# Designing a minibinder for an HTH crp-type domain-containing protein

The target is an HTH crp-type domain-containing protein from Sphingomonadales.

Target sequence: MSSGGTEDGMSQEGITPFLRVLRLILHSFLRQRMAWPGQRPEDMDIAFDIEAMAGTVGLSTGDMAAALDQLTGGGLIFWQNGVLRVMDPDGLVDAARVDPAQLSDWLSN

Starting binder: MSANERLKERILRIIEELMERYKDNPPLFKIFNVFYSVFEDPEKLKKMSRESIEELFELFLILVRKIIA

Folding the sequences together gives this model.
């Protein structure tokens, strides 16, 4: 049973485009962090092709840009000029509502 | 032994205890094993500052808190 409404885009049963954005960012961060563990998170700039990423999560490029601006304003990321930096890994992990099985698959591949 | 090596050894022991505790939970065990492998890998670690080692372990703890309810 959903925890309330179906209108906030984060139902108990479904994956919303906004949740997919959060998970895409977290997945990219984890892959880069594990591939180059000597790189500090504050220096880790993730190249982000906004058109490709918008297509992956089912958003227009404009809606993706708005989502990234919202996440930047909320302090989770910094997004500018095609470059993404994770500013609050704890908040990002919490907001992405990680699933241990999914996380295991991401880290194993 | 250097301070970085002592830190790595402590981290590895913590992860080993989690792997033993959750050996019958495949998703959790796999997650812990991935991090163990990074901290155990001398090629990856020789390129890490102490701060990077601490930051990677902090990420591990963040993930652990969220996945162990």
């Amino acid at each position: 049973m959903s925890s309330g409404g179906t209108e906030d885009g984060m139902s108990q049963e479904g994956i919303t485009p906004f949740l997919r954005v959060l998970r895409l960012i977290l997945h990219s961060f984890l892959r880069q962090r594990m591939a180059w563990p000597g790189q500090r998170p504050e220096d880790m700039d993730i190249a982000f092709d906004i058109e490709a990423m918008a297509g992956t999560v089912g958003l227009s490029t404009g809606d993706m840009a708005a989502a990234l601006d919202q996440l930047t304003g909320g302090g989770l990321i910094f997004w500018q000029n095609g470059v993404l930096r994770v500013m609050d890994p704890d908040g990002l992990v919490d907001a992405a509502r990680v699933d241990p099985a999914q996380l295991s698959d991401w880290l194993s591949n | 032994m250097s301070a970085n090596e002592r830190l790595k050894e402590r981290i590895l022991r913590i992860i080993e205890e989690l792997m033993e505790r959750y050996k019958d939970n495949p998703p959790l065990f796999k997650i812990f094993n991935v991090f163990y492998s990074v901290f155990e890998d001398p090629e990856k670690l020789k390129k890490m500052s102490r701060e990077s080692i601490e930051e990677l372990f902090e990420l591990f703890l963040i993930l652990v808190r969220k996945i162990i309810a």

All structures and binding outcomes here are computed predictions, with no experiment behind them.

## Contacts along helices 2 and 3

Q: In the starting binder, F35 on helix 2 rests against target M34. On helix 3, I62 meets target D90 and V93, and I67 meets target P100. Should F35→R, I62→V and I67→F go forward together into affinity maturation?

A: No; they are predicted to undermine binding severely, and no reliable bound structure emerges. A charge beside methionine or poorly fitting hydrophobic replacements could be responsible, but the effects cannot be separated.

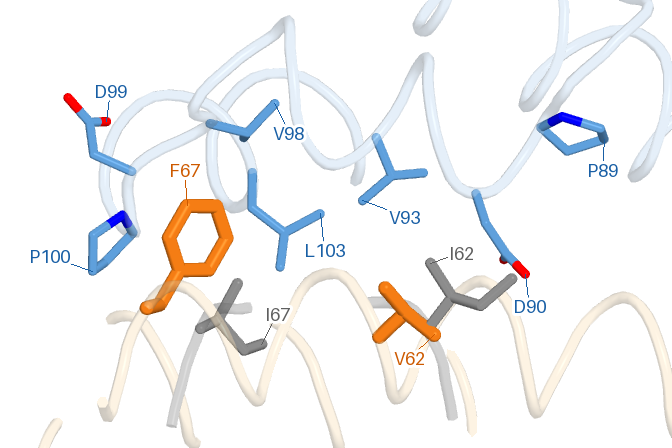
I67→F and I62→V are shown near target D90, V93, P100 and L103, with old side chains gray, new ones orange and target residues blue. The close-ups each come from a single predicted structure, whose polar contacts are dashed; a bond that most other predictions lack is treated as absent in the text.

Q: Binder K30, on helix 2, only grazes target S104 and S108. What verdict would you give K30→H?

A: Unfavourable; predicted binding drops sharply, and the binder's placement becomes uncertain. Lysine's faint contacts do not explain so large a loss.

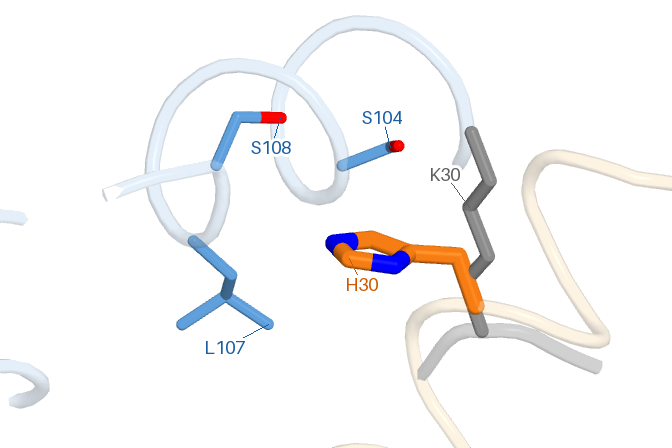
K30→H is shown beside target S104, L107 and S108.

Q: Binder L59, on helix 3, lies against target F29, L30 and R33. Suppose L59→E were introduced. What would happen to binding?

A: It is predicted to improve greatly, and this variant becomes the current lead. E59 trades leucine's packing for a salt bridge with target R33, suggesting that pairing with the arginine's charge is worth more than hydrophobic contact here.

The rest of the interface adjusts too. Binder K44 gains a hydrogen bond to the backbone of target M34, binder F60 meets that same methionine, and binder L56 settles against target P37. Binder F35 lets go of target M34, and binder S52 of target G38.

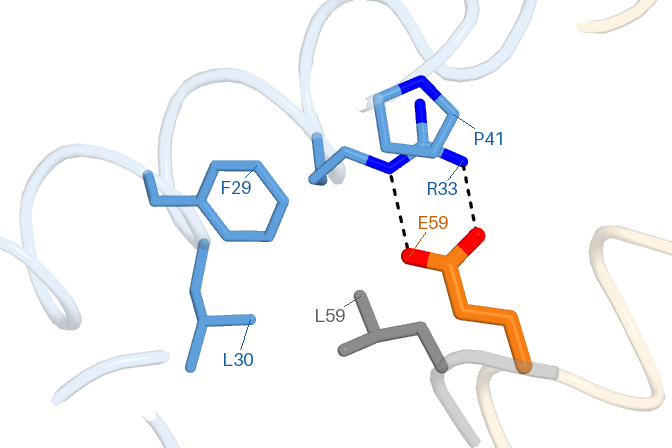
L59→E is shown with target F29, L30, R33 and P41.

## The loop between helices 2 and 3

Q: Binder K47 sits in the loop and has no lasting contact with the target. Would K47→A help or hurt the interaction?

A: Neither, really; predicted binding is about the same. Alanine also stays clear of the target, which probably explains the indifference. The current lead keeps K47.

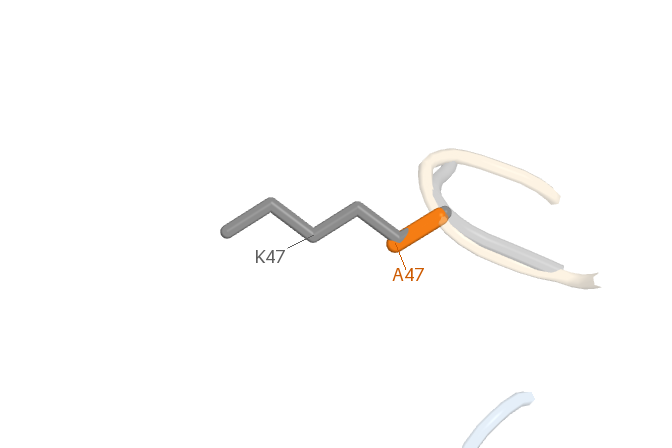
K47→A is shown, with no target residue near enough to draw.

## Hydrophobic patches and their polar neighbours

Q: Binder I31, on helix 2, nestles among target P100, L103, S104 and L107, while binder E59 pairs with target R33. Binder K66, on helix 3, touches target D90 and V93 and forms a salt bridge with target D94. Does combining I31→H, E59→Q and K66→H reduce binding?

A: Yes, predicted binding falls steeply, leaving no dependable model of the complex. The changes put a polar ring into a largely hydrophobic patch and remove charges used in salt bridges, any of which might hurt.

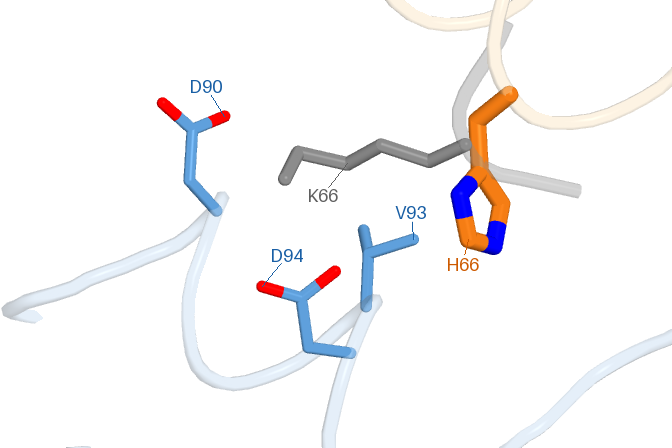
K66→H is overlaid on the earlier design's pose, near target D90, V93 and D94.

Q: In the current lead, binder K30 still just brushes target S104 and S108. Does K30→L improve binding?

A: No, it makes predicted binding much worse, and the binder cannot be placed with confidence. Leucine cannot hydrogen-bond through its side chain, so it may be a poor neighbour for the serines.

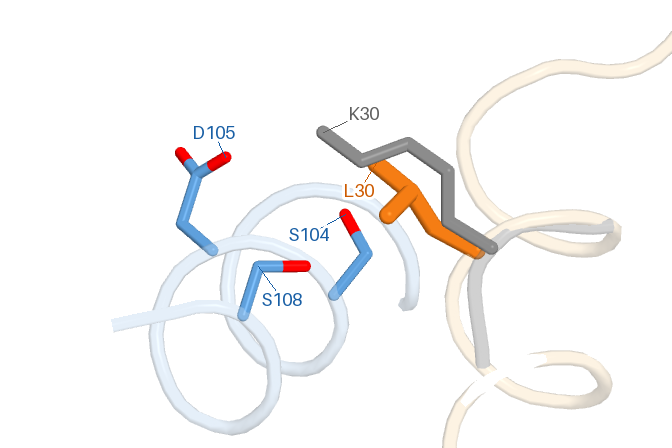
K30→L is overlaid on the earlier pose, beside target S104, D105 and S108.

Q: Binder I31 contacts target P100, L103, S104 and L107. On helix 3, binder L56 leans on target P37 and binder E59 pairs with target R33. Should I31→V, L56→F and E59→L go into the affinity-maturation round?

A: No; together they badly weaken predicted binding, with no convincing bound arrangement. Restoring leucine gives up the salt bridge, a likely cost given the earlier result. The smaller valine and bulkier phenylalanine may also disturb packing.

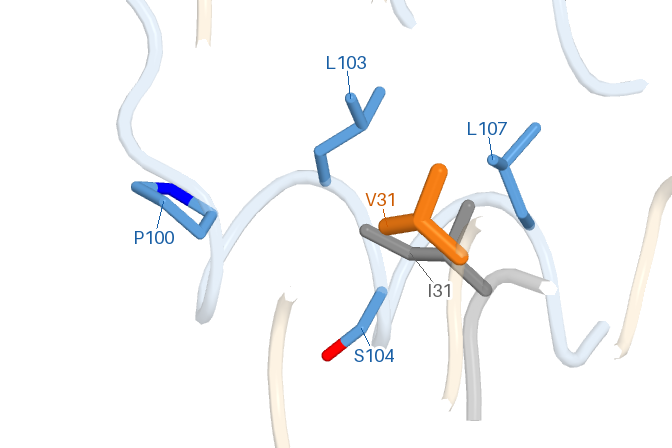
I31→V is shown among target P100, L103, S104 and L107.

## Around target M34 and across the helical face

Q: In the binder's loop, K44 hydrogen-bonds to the backbone of target M34 and touches target P37, while M48 covers target P37 and G38. Binder K66 pairs with target D94. What verdict would you give K44→H, M48→Q and K66→R together?

A: Unfavourable; computed binding goes far down, and the complex is poorly defined. Arginine preserves the positive charge, so the loop changes are plausible causes, though none is tested alone.

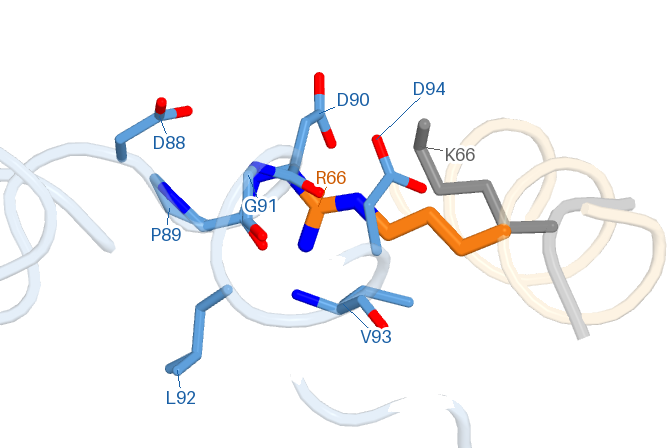
K66→R is overlaid on the earlier pose, near target D90, V93 and D94.

Q: Binder V34, on helix 2, sits against target M34 and L107. Suppose V34→N were introduced. What would happen to binding?

A: It would be expected to weaken greatly, and no trustworthy placement is found. Asparagine's short side chain may hold its polar amide too close to these hydrophobic partners.

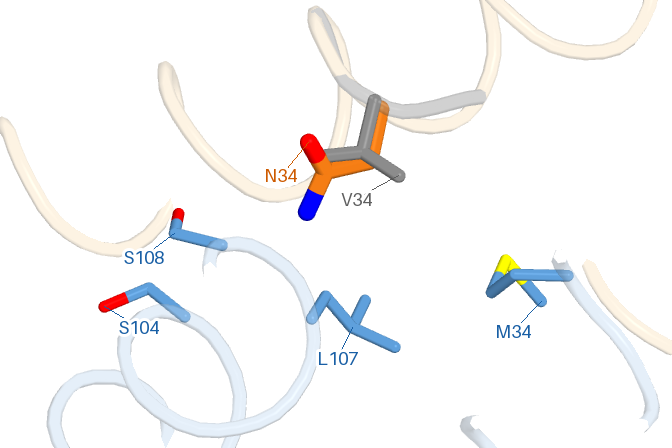
V34→N is overlaid on the earlier pose, with target M34, S104, L107 and S108.

Q: Binder F60, on helix 3, presses against target M34. Would F60→A help or hurt the interaction?

A: Hurt; predicted binding is plainly weaker. Alanine makes no sustained target contact, and a new hydrogen bond from binder K44 to the backbone of target A35 does not compensate. The aromatic ring probably provides useful cover for the methionine.

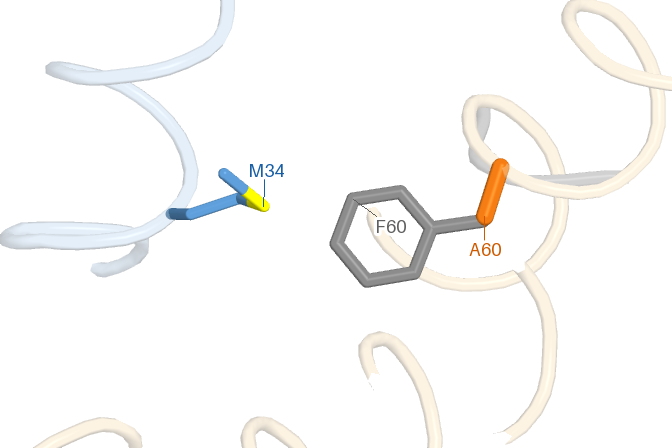
F60→A is shown beside target M34.

Q: Binder K30 skims target S104 and S108, and binder V34 contacts target M34 and L107. Binder K66 lies along target D90 and V93 and pairs with target D94. Does combining K30→N, V34→Q and K66→R reduce binding?

A: No, it increases predicted binding, and all three changes join E59 in the current lead. N30 hydrogen-bonds to the side chains of target S104 and S108 and to the backbone of S104. Q34 retains contact with target L107, while binder F35 and V38 take over against target M34. R66 still touches target D90 and keeps the salt bridge with D94.

The new hydrogen bonds are an appealing explanation, but no change is isolated. Glutamine's extra methylene may let it pack at position 34 where asparagine could not.

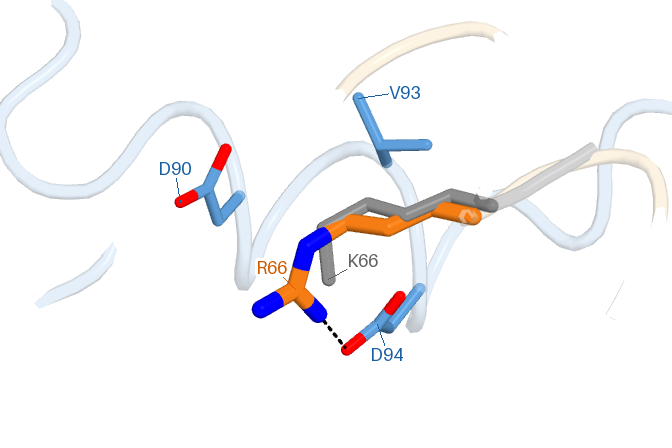
K66→R is shown with target D90, V93 and D94.

Q: Binder N30 now hydrogen-bonds to target S104 and S108, binder E59 pairs with target R33, and binder F60 covers target M34. Does the combination N30→Q, E59→L and F60→M improve binding?

A: No, modelled binding is far worse. Q30 hardly engages the serines, L59 returns to packing against target F29, L30 and R33, and M60 has no stable target contact.

Elsewhere, binder S52 regains target G38 and binder E55 forms a salt bridge with target R40. However, binder F35, L56 and R66 lose their packing against target L107, P37 and D90, respectively. The combined losses apparently outweigh the gains.

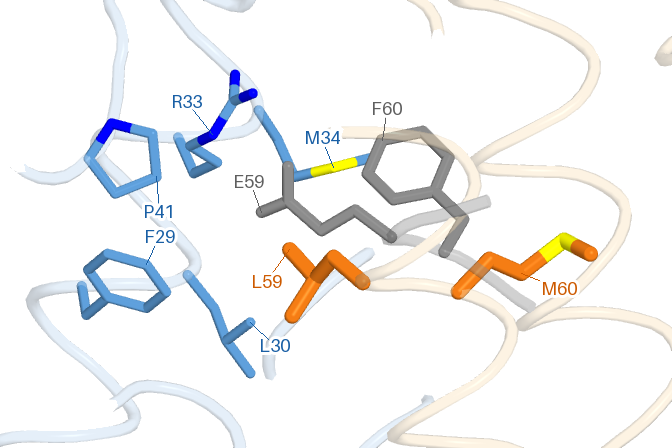
E59→L and F60→M are shown with target F29, L30, R33, M34 and P41.

## The face of helix 3

Q: Binder L56 rests on target P37. Should L56→I go into the affinity-maturation round?

A: No; it is predicted to undermine binding heavily, leaving the binding mode unresolved. Isoleucine matches leucine in size but branches nearer the backbone, which may suit both the helix and the proline contact less well.

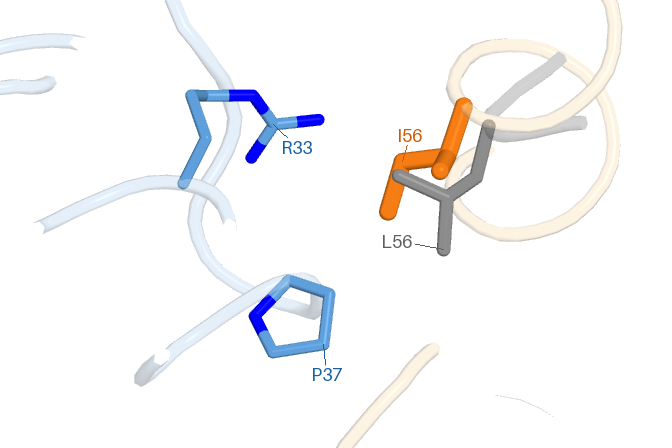
L56→I is overlaid on the earlier pose, near target R33 and P37.

Q: Binder R66 touches target D90 and forms a salt bridge with target D94. What verdict would you give R66→Y?

A: Unfavourable; predicted binding plunges, and no credible complex results. Tyrosine lacks the positive charge of lysine and arginine, which this acidic patch probably favours.

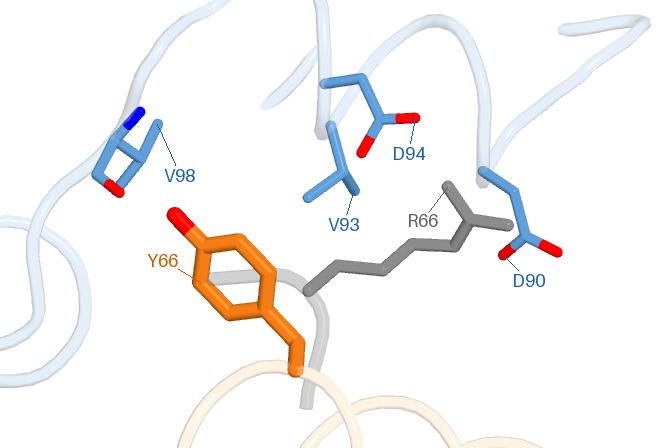
R66→Y is overlaid on the earlier pose, with target D90, V93, D94 and V98.

Q: Binder E59 forms a salt bridge with target R33. Suppose E59→Q were introduced alone. What would happen to binding?

A: It is predicted to weaken drastically, with the binder's position left in doubt. Glutamine keeps nearly the same shape without the charge, strengthening the inference that the salt bridge is what matters here.

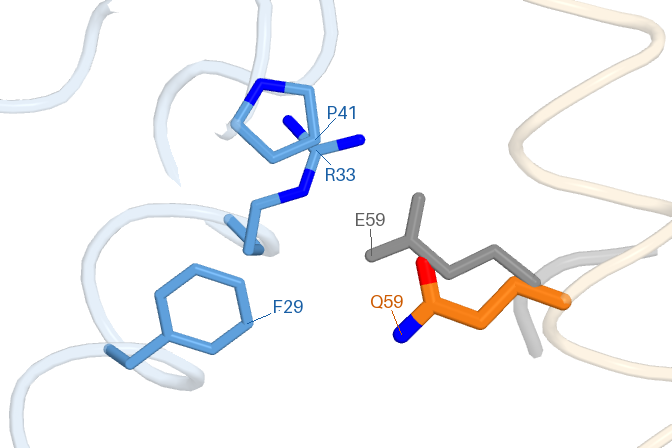
E59→Q is overlaid on the earlier pose, near target F29, R33 and P41.

## Helix 2 and the adjoining loop

Q: Binder V38, on helix 2, fits against target M34 and P37. Would V38→Y help or hurt the interaction?

A: Hurt, and by a wide margin in the prediction, which settles on no clear bound structure. The much larger tyrosine may crowd a space that suits valine.

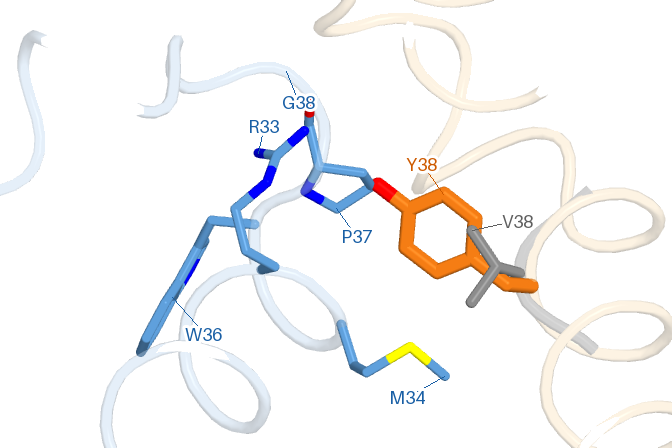
V38→Y is overlaid on the earlier pose, beside target M34, W36 and P37.

Q: Binder N30 hydrogen-bonds to target S104 and S108, binder Q34 touches target L107, and binder M48 lies over target P37 and G38. Does combining N30→L, Q34→F and M48→L reduce binding?

A: Yes, it greatly reduces predicted binding, and the modelled complex is unreliable. Leucine cannot reproduce asparagine's hydrogen bonds and has already fared poorly at position 30, though the other changes may contribute.

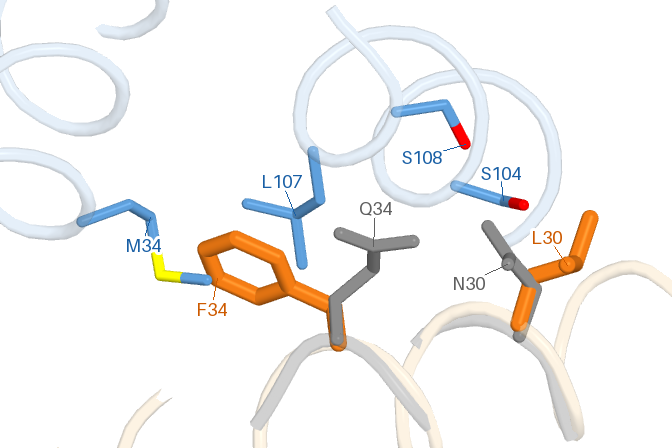
N30→L and Q34→F are overlaid on the earlier pose, with target M34, S104, L107 and S108.

## The whole interface

The best design carries K30→N, V34→Q, L59→E and K66→R. Its interface is modelled with confidence, and its predicted binding is far better than the starting binder's.

Final binder: MSANERLKERILRIIEELMERYKDNPPLFNIFNQFYSVFEDPEKLKKMSRESIEELFEEFLILVRRIIA

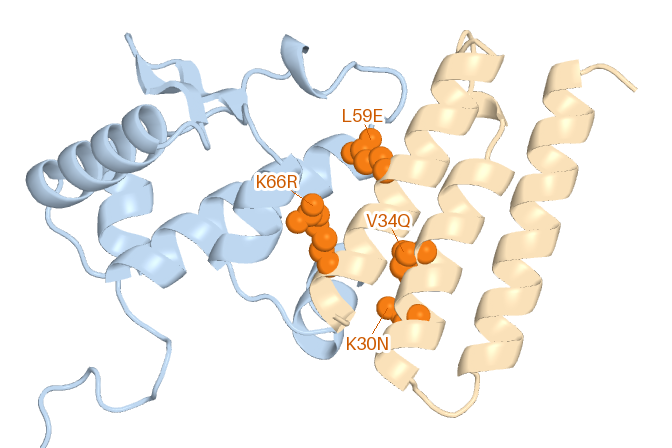
The final complex is shown with the target pale blue, the binder pale orange and the side chains that differ from the start as orange spheres.

The predictions favour a binder that matches this target's charges: glutamate at position 59 for target R33, and lysine or arginine at 66 for target D94. They also favour asparagine at 30 for target S104 and S108, although that evidence comes from combined changes.

Hydrophobic packing carries much of the rest. Binder I31, L63 and I67 gather around target L103, while binder F35, V38, L56 and F60 cover the patch formed by target M34 and P37, helped by K44 and M48 in the binder's loop. Binder position 34 accommodates valine or, alongside N30 and R66, glutamine.

In the binder, the predictions argue against removing the charge at 59 or 66, placing histidine or leucine at 30 or asparagine at 34, enlarging V38 to tyrosine, trimming F60 to alanine, or even exchanging L56 for isoleucine.